The target is a DUF6314 domain-containing protein from Alphaproteobacteria.

Target sequence: MRLAEFEGRWRIDREIDDHLTGQKGRFEGAALFAPVADGLLYSENGVLSLGGQEMRAERRYLWRESGQGAQLLFADGRPFHFVDLTIPQPEASHDCPPDWYEVAYDFTAWPNWHATWHVTGPRKDYTMVSAFSRAGPLPK

Starting antibody Fv, each chain numbered sequentially: VH: QVQLVQSGAEVKKPGASVKVSCKAFGYTFTRHYIHWVRQAPGQGLEWVGWIYPLFGVTRYAQKFQGRVTMTRDTSISTAYMELSRLRSDDTAVYYCARQASVSSRELDSWGQGTMVTVSS VL: DIQMTQSPSSVSASVGDRVTIACQASQYVSDNLNWYQQRPGKAPQLLIYKASNLQSGVPSRFSGSGSGTDFTLTINSLQPEDFATYYCQQSYNYPWTFGGGTKLEIK

Here is the predicted structure of the unmutated complex.
Amino acid sequence: MRLAEFEGRWRIDREIDDHLTGQKGRFEGAALFAPVADGLLYSENGVLSLGGQEMRAERRYLWRESGQGAQLLFADGRPFHFVDLTIPQPEASHDCPPDWYEVAYDFTAWPNWHATWHVTGPRKDYTMVSAFSRAGPLPK
Amino acid sequence: QVQLVQSGAEVKKPGASVKVSCKAFGYTFTRHYIHWVRQAPGQGLEWVGWIYPLFGVTRYAQKFQGRVTMTRDTSISTAYMELSRLRSDDTAVYYCARQASVSSRELDSWGQGTMVTVSS
Amino acid sequence: DIQMTQSPSSVSASVGDRVTIACQASQYVSDNLNWYQQRPGKAPQLLIYKASNLQSGVPSRFSGSGSGTDFTLTINSLQPEDFATYYCQQSYNYPWTFGGGTKLEIK
């Protein structure tokens, strides 16, 4: 895979299982990978349903081109994790004290792909699956 | 079709360990929790715990903590439950069951069960 | 731990009868309540999830209702294949717990 292949619009369907609070959730929305000087700016927005409540949710990351993959950065520029795009199912972890992030990507059914997370910390313990597909056919 | 196929019946002595396998078919093994539930003869159902096969992360009911270990081999789509320091009241049928999705917690497919008999 | 109390523990009924089985949680579980059917010598099978949703392939004579702590499984017009043991189960908090079961026998 090359980072440029992510460019454009995506549909997101995300499932959340919070083991700490007992809540479960869904997020349905859209994402955009937009070109910037050194990679793609990832932005997402949609509706989060959690514990019977719905709310708008937004998130942004920088996917910086880096060797044979992408270095993800938070919106404030702090490093997140590296994704090796030469591997069909890359895995990564991130130590963001007091929290620990594990992620596994699956690109084997491209252009459909997903990222699965397990996040632990004093106030966090959840599993999350984000499924991505290209935007459907354009309206007439 | 989703199917969970478990290993055969076991007879063990007190103090031994048993390891039951659960092979998954017809779905992406790493994307669903596998739960273990047991049933003593003539009794109800008791939740033992779960494993999330992608990361190998586990959660056990407190009464089994320290005696149960759940593992998996993703290359053969197989989950395992090992119960150590067996005693006679561990005699039960042990089921594996698939959780429908990360956000839907029902157990929508069950293995056929594995009888574990603990006797002196 | 959340205790799940089923009543009755057994019931005798005839083909064509309507049967109601109650399940009470010792604590609030929202709609995180599932119902399973277990025929003798077989694994449990999912009937109802999230209190009231019928699992695919389950006959419409089965229905579930309730929220919070009090739940009901109803079987309208019993058929011979419905004589089994029924379990409720909460998936709200760990450990997940099952009711004691209700054995439905032919009268």

All structures and changes in binding described here are computed predictions, not laboratory measurements.

What does heavy T28→N + V57→H, in CDR-H1 and CDR-H2, do to the starting design?

The pair is expected to enhance affinity, and this design becomes the parent sequence. Heavy H57 rests against target H118 as the valine does, and its polar ring adds a hydrogen bond to target T127, while heavy Y33 loses its own bond to that threonine. Heavy N28 just grazes target D106, where T28 has no steady contact. The contacts point toward the histidine, but this design cannot separate the two substitutions.

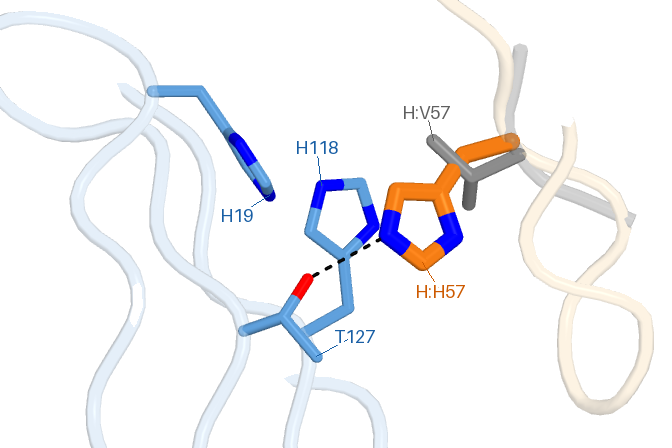
Heavy V57→H near target H19, H118 and T127, with the old side chain in gray, the new one in orange and target residues in blue. Throughout, dashed lines are the polar contacts of just the one model drawn; some don't hold up in repeat predictions, and the text doesn't count them.

How does heavy F55→Y, in CDR-H2, compare with the parent sequence?

It scores far below it. Heavy F55 lies across a patch of target strands formed by E102, V103, A104, T116, W117 and H118. Tyrosine adds only a hydroxyl, which may lack room or a hydrogen-bonding partner there, although the variant cannot be placed reliably enough to tell.

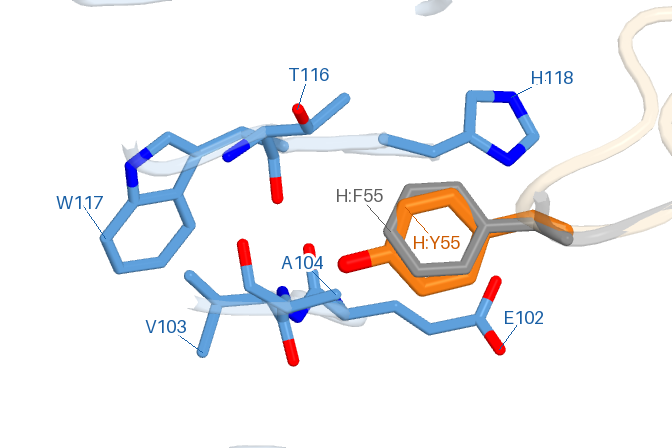
Heavy F55→Y, overlaid on the parent's pose, with target E102, V103, A104, T116, W117 and H118.

What follows from heavy V102→F + S103→F, in CDR-H3?

Affinity is expected to fall sharply. In the parent, both residues hydrogen-bond to target E15 through their backbones, and the serine also uses its hydroxyl. The valine nestles among target E15, I16, D17, T127 and V129. The variant has no dependable binding mode; two aromatic rings plausibly crowd this close-fitting loop, though either could be responsible.

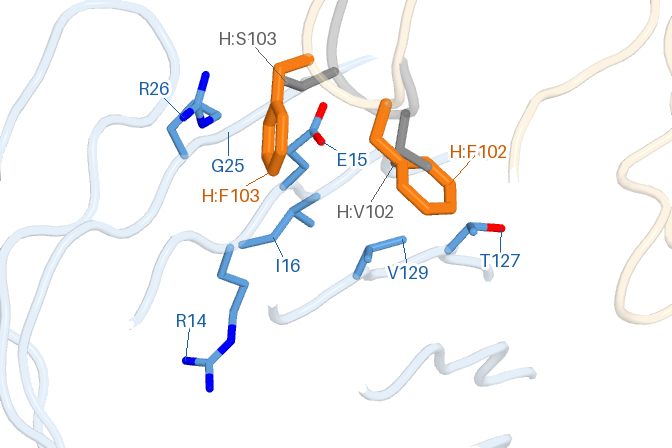
Heavy V102→F + S103→F, overlaid on the parent's pose, with target residues including E15, I16, T127 and V129.

Where does heavy R31→G + R105→Y, in CDR-H1 and CDR-H3, rank?

This design scores far below the parent sequence. Heavy R31 lies against target H114 and hydrogen-bonds to it. Heavy R105 forms a salt bridge with target D17, bonds to the backbone of target G22 and leans on target K24. Glycine has no side chain to offer, and tyrosine has no positive charge. Either loss could matter, and the new contacts are too uncertain to decide.

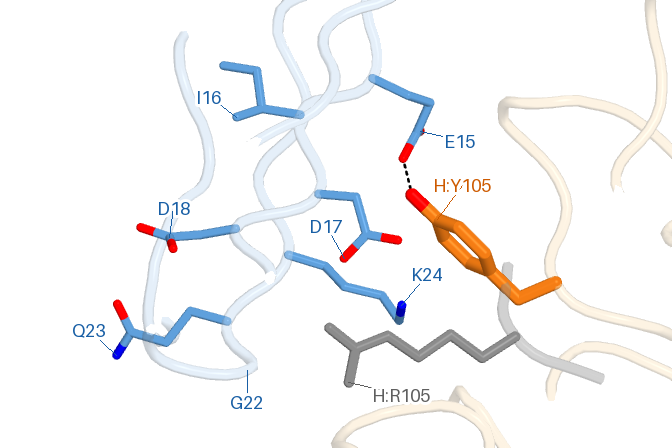
Heavy R105→Y with nearby target residues, including D17, G22, Q23 and K24.

What is the effect of light Y92→N, in CDR-L3?

Predicted affinity is essentially unchanged, and the parent sequence keeps its tyrosine. Both side chains only brush target G22, which suggests that the aromatic ring contributes little at this edge of the interface.

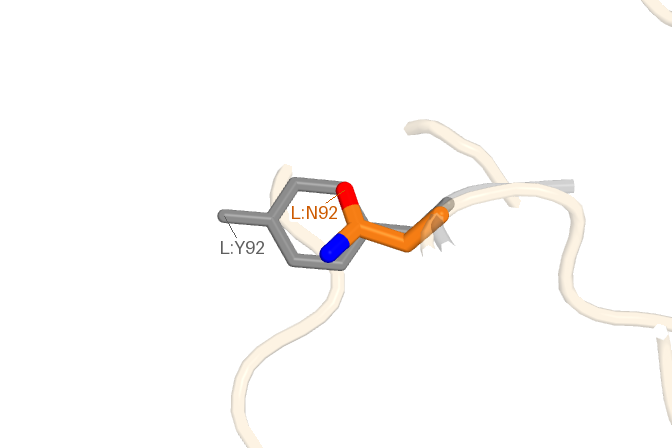
Light Y92→N, with no target residue near enough to be drawn.

How does heavy V102→W, in CDR-H3, fare?

It is expected to reduce affinity greatly. No trustworthy structure emerges for the variant, but the valine's place between target E15, I16, D17, T127 and V129 is probably too tight for an indole. Pushing the loop outward could also break its backbone bond to target E15. A size limit would fit the earlier double phenylalanine design too.

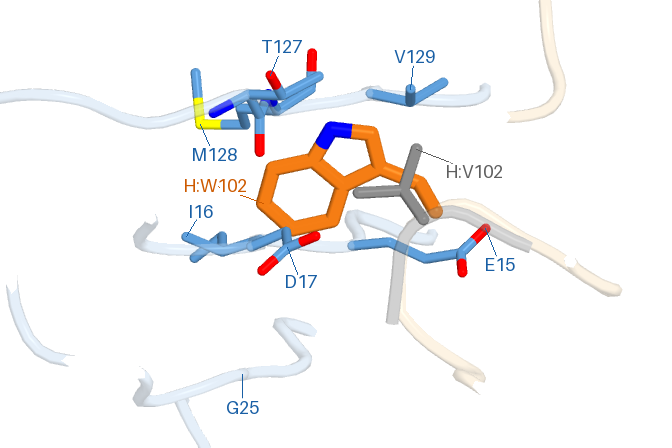
Heavy V102→W, overlaid on the parent's pose, with target residues including E15, I16, D17, T127 and V129.

What happens with heavy S103→D, one position along the loop?

The design scores far below its parent. Heavy S103 sits against target E15, bonding to it through both backbone and side chain. Aspartate replaces a hydrogen-bond donor with a negative charge beside that glutamate. Repulsion is a likely explanation, though the variant's own arrangement is unresolved.

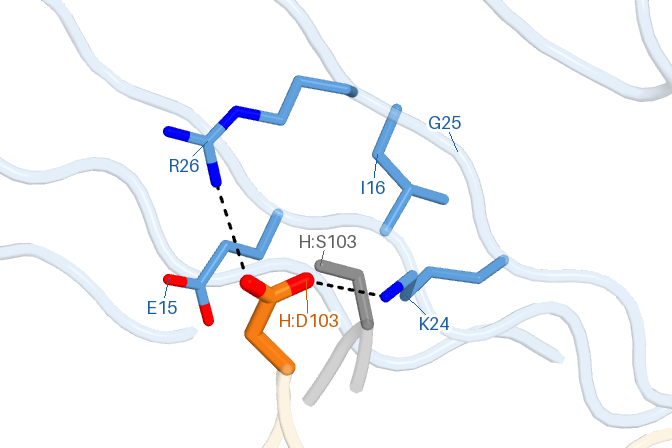
Heavy S103→D with target E15, I16, K24, G25 and R26.

What does heavy H57→R + S101→G, in CDR-H2 and CDR-H3, bring?

A large reduction in affinity is expected, with no convincing model of the complex. In the parent, heavy H57 contacts target H118 and T127, and heavy S101 hydrogen-bonds to target E15. Arginine may be too long for the histidine's place, while glycine removes a hydroxyl and may loosen the loop. Their separate effects are unknown.

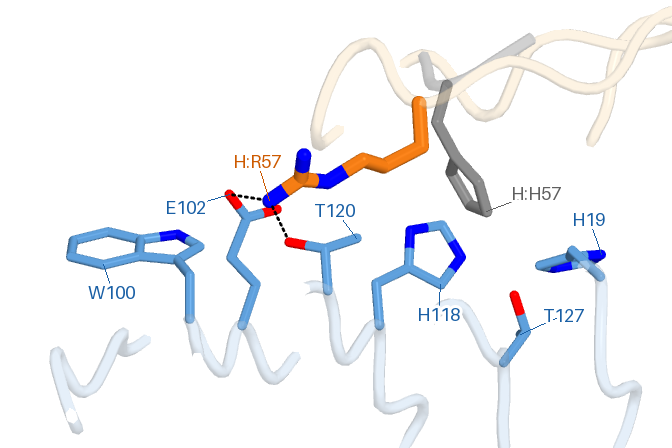
Heavy H57→R with target H19, W100, E102, H118, T120 and T127.

How does the design respond to heavy W50→S, in CDR-H2?

It scores far below the parent sequence. Heavy W50 presses against H19, on a target loop. Serine is presumably too small to replace that broad aromatic surface, although the prediction does not settle where this variant sits.

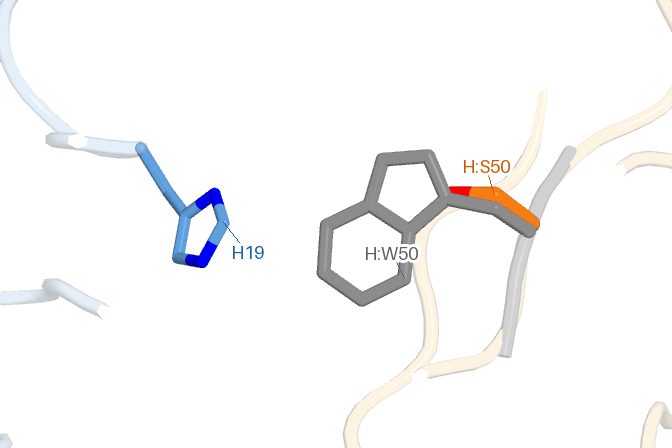
Heavy W50→S, overlaid on the parent's pose, with target H19.

What comes of heavy R31→L + H57→I, in CDR-H1 and CDR-H2?

The design scores about level with the parent sequence, and neither substitution is kept. Heavy L31 still lies against target H114, and heavy I57 against target H118, but the old hydrogen bonds to target H114 and T127 disappear. Heavy Y33 regains its bond to target T127, while heavy R59 loses one to the backbone of target H19. Both substitutions may be neutral, or a gain from one may offset a loss from the other.

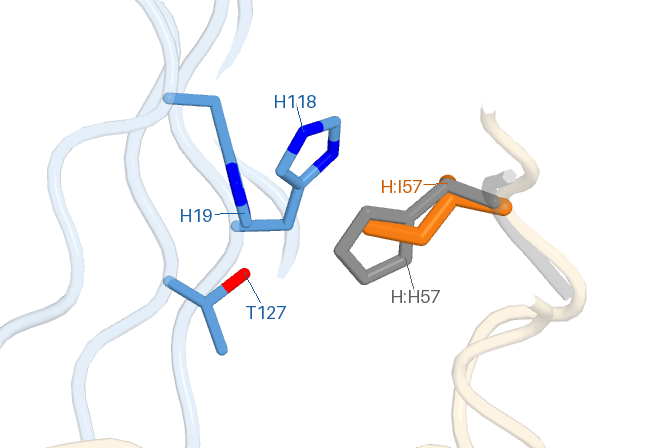
Heavy H57→I with target H19, H118 and T127.

Where does heavy R31→I + light Y92→N, in CDR-H1 and CDR-L3, stand?

It scores above the parent sequence, and both substitutions are carried forward. Heavy I31 stays against target H114 without the arginine's hydrogen bond. Light N92 still only skims target G22, and light Y94 now settles against target H19. Since light Y92→N alone makes little difference, the isoleucine probably supplies the gain, by itself or in combination. Nonpolar contact with target H114 may matter more than a hydrogen bond.

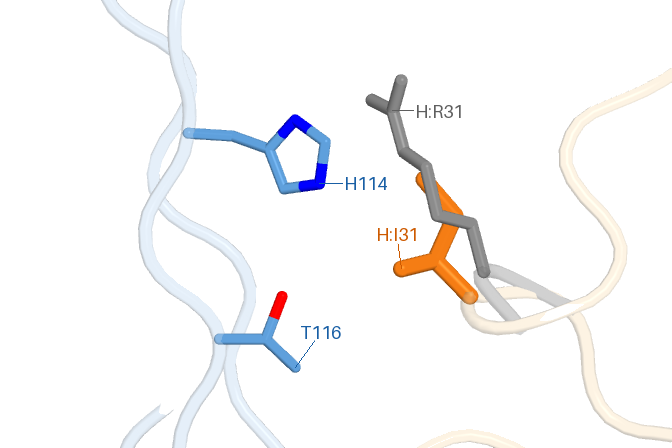
Heavy R31→I with target H114 and T116.

What does heavy H57→V, in CDR-H2, do in this background?

It is expected to reduce affinity substantially, so the histidine stays. Valine keeps the contact with target H118 but cannot hydrogen-bond to target T127. This single substitution supports a role for that bond. Isoleucine also lacks it, so the earlier level result may reflect compensation by heavy L31 or by the restored bond from heavy Y33.

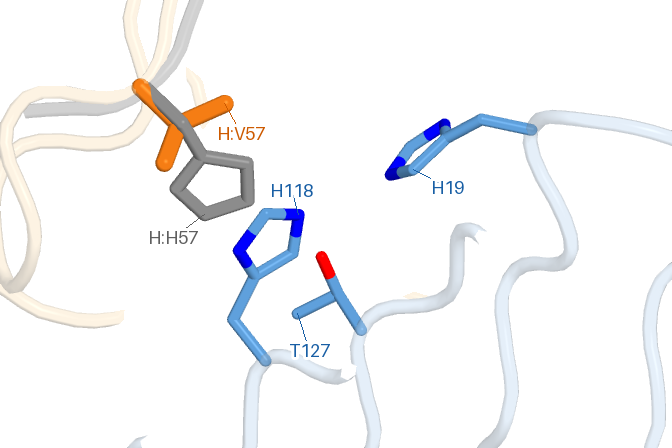
Heavy H57→V with target H19, H118 and T127.

How does heavy Q99→D + R105→M, in CDR-H3, perform?

It scores far below the parent sequence. Heavy Q99 lies at the fringe of target D17, while heavy R105 forms a salt bridge with that aspartate and bonds to the backbone of target G22 and Q23. The variant's geometry is uncertain, but adding a negative charge and removing a positive one probably suits this acidic spot poorly. Both designs lacking heavy R105 carry a second substitution, so neither isolates its contribution.

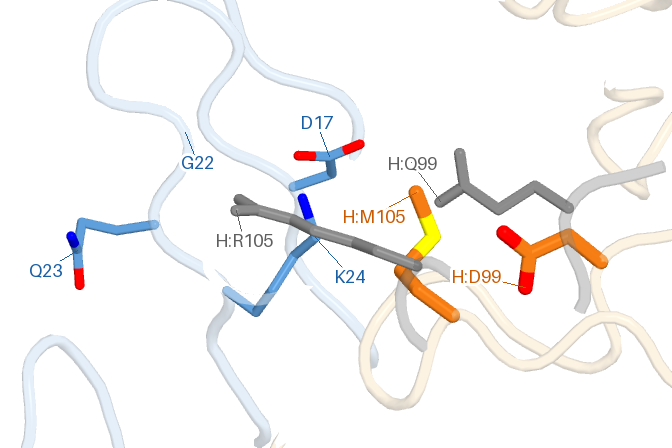
Heavy Q99→D + R105→M with target D17, G22, Q23 and K24.

What is the result of heavy L54→T, in CDR-H2?

This substitution is expected to enhance affinity and joins the parent sequence. Leucine touches target A104 and T116, whereas threonine keeps only the latter contact, and heavy Y33 now rests against target T127. A smaller side chain may let neighboring loops settle closer, but the contacts alone do not clearly explain the gain.

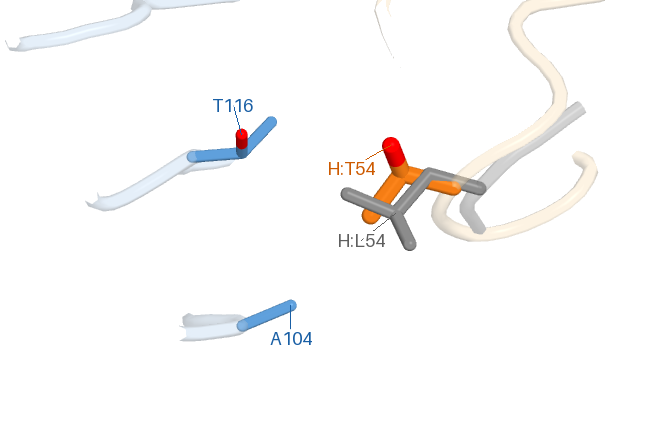
Heavy L54→T with target A104 and T116.

How does heavy V102→F + S103→F, in CDR-H3, compare with this parent sequence?

It scores far below it and again yields no reliable placement. The parent's valine and serine still hold target E15 through hydrogen bonds and close contact. The substitutions gathered in other loops apparently make no extra room for two rings here.

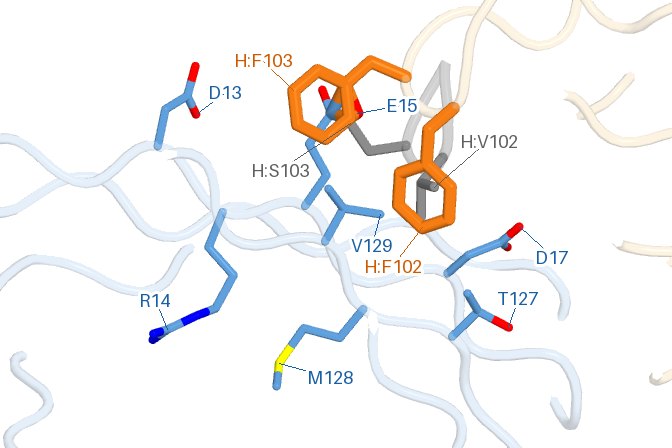
Heavy V102→F + S103→F with target residues including E15, D17, T127 and V129.

The best design overall carries heavy T28→N + R31→I + L54→T + V57→H and light Y92→N. It scores far above the starting design, and its interface is predicted with confidence.

Its sequence: VH: QVQLVQSGAEVKKPGASVKVSCKAFGYNFTIHYIHWVRQAPGQGLEWVGWIYPTFGHTRYAQKFQGRVTMTRDTSISTAYMELSRLRSDDTAVYYCARQASVSSRELDSWGQGTMVTVSS VL: DIQMTQSPSSVSASVGDRVTIACQASQYVSDNLNWYQQRPGKAPQLLIYKASNLQSGVPSRFSGSGSGTDFTLTINSLQPEDFATYYCQQSNNYPWTFGGGTKLEIK

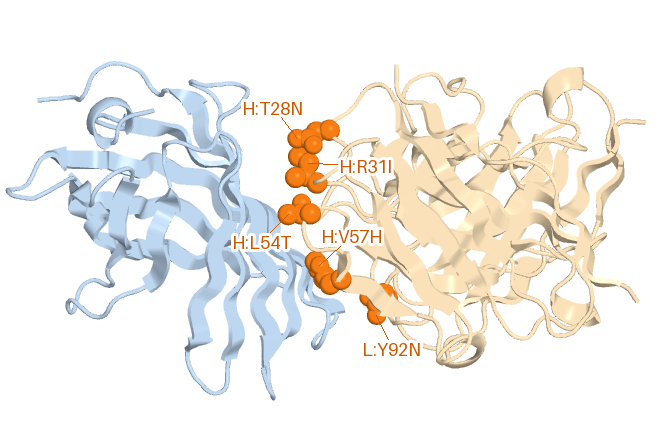
The whole final complex, with the target in pale blue, the binder in pale orange and side chains that differ from the start as orange spheres.

Against this target, the predictions favor a compact CDR-H3 that complements the acidic strand residues E15 and D17. Heavy S101 and S103 offer hydrogen bonds to the glutamate, heavy V102 supplies a small nonpolar side chain, and heavy R105 pairs with the aspartate. Across the neighboring strands, they favor phenylalanine at heavy 55, a histidine at heavy 57 that reaches target H118 and T127, threonine over leucine at heavy 54, and probably isoleucine at heavy 31 against target H114.

Target H19 is surrounded by aromatic side chains from heavy Y33, heavy W50 and light Y94, of which only the tryptophan is varied here. The salt bridge from heavy R59 to target D125 is likewise modelled but untested. Heavy 28 and light 92 remain peripheral.

The predictions disfavor bulky rings at the tip of CDR-H3, negative charge facing target E15 and probably D17, an added hydroxyl at heavy 55, valine at heavy 57, and a small side chain in place of heavy W50.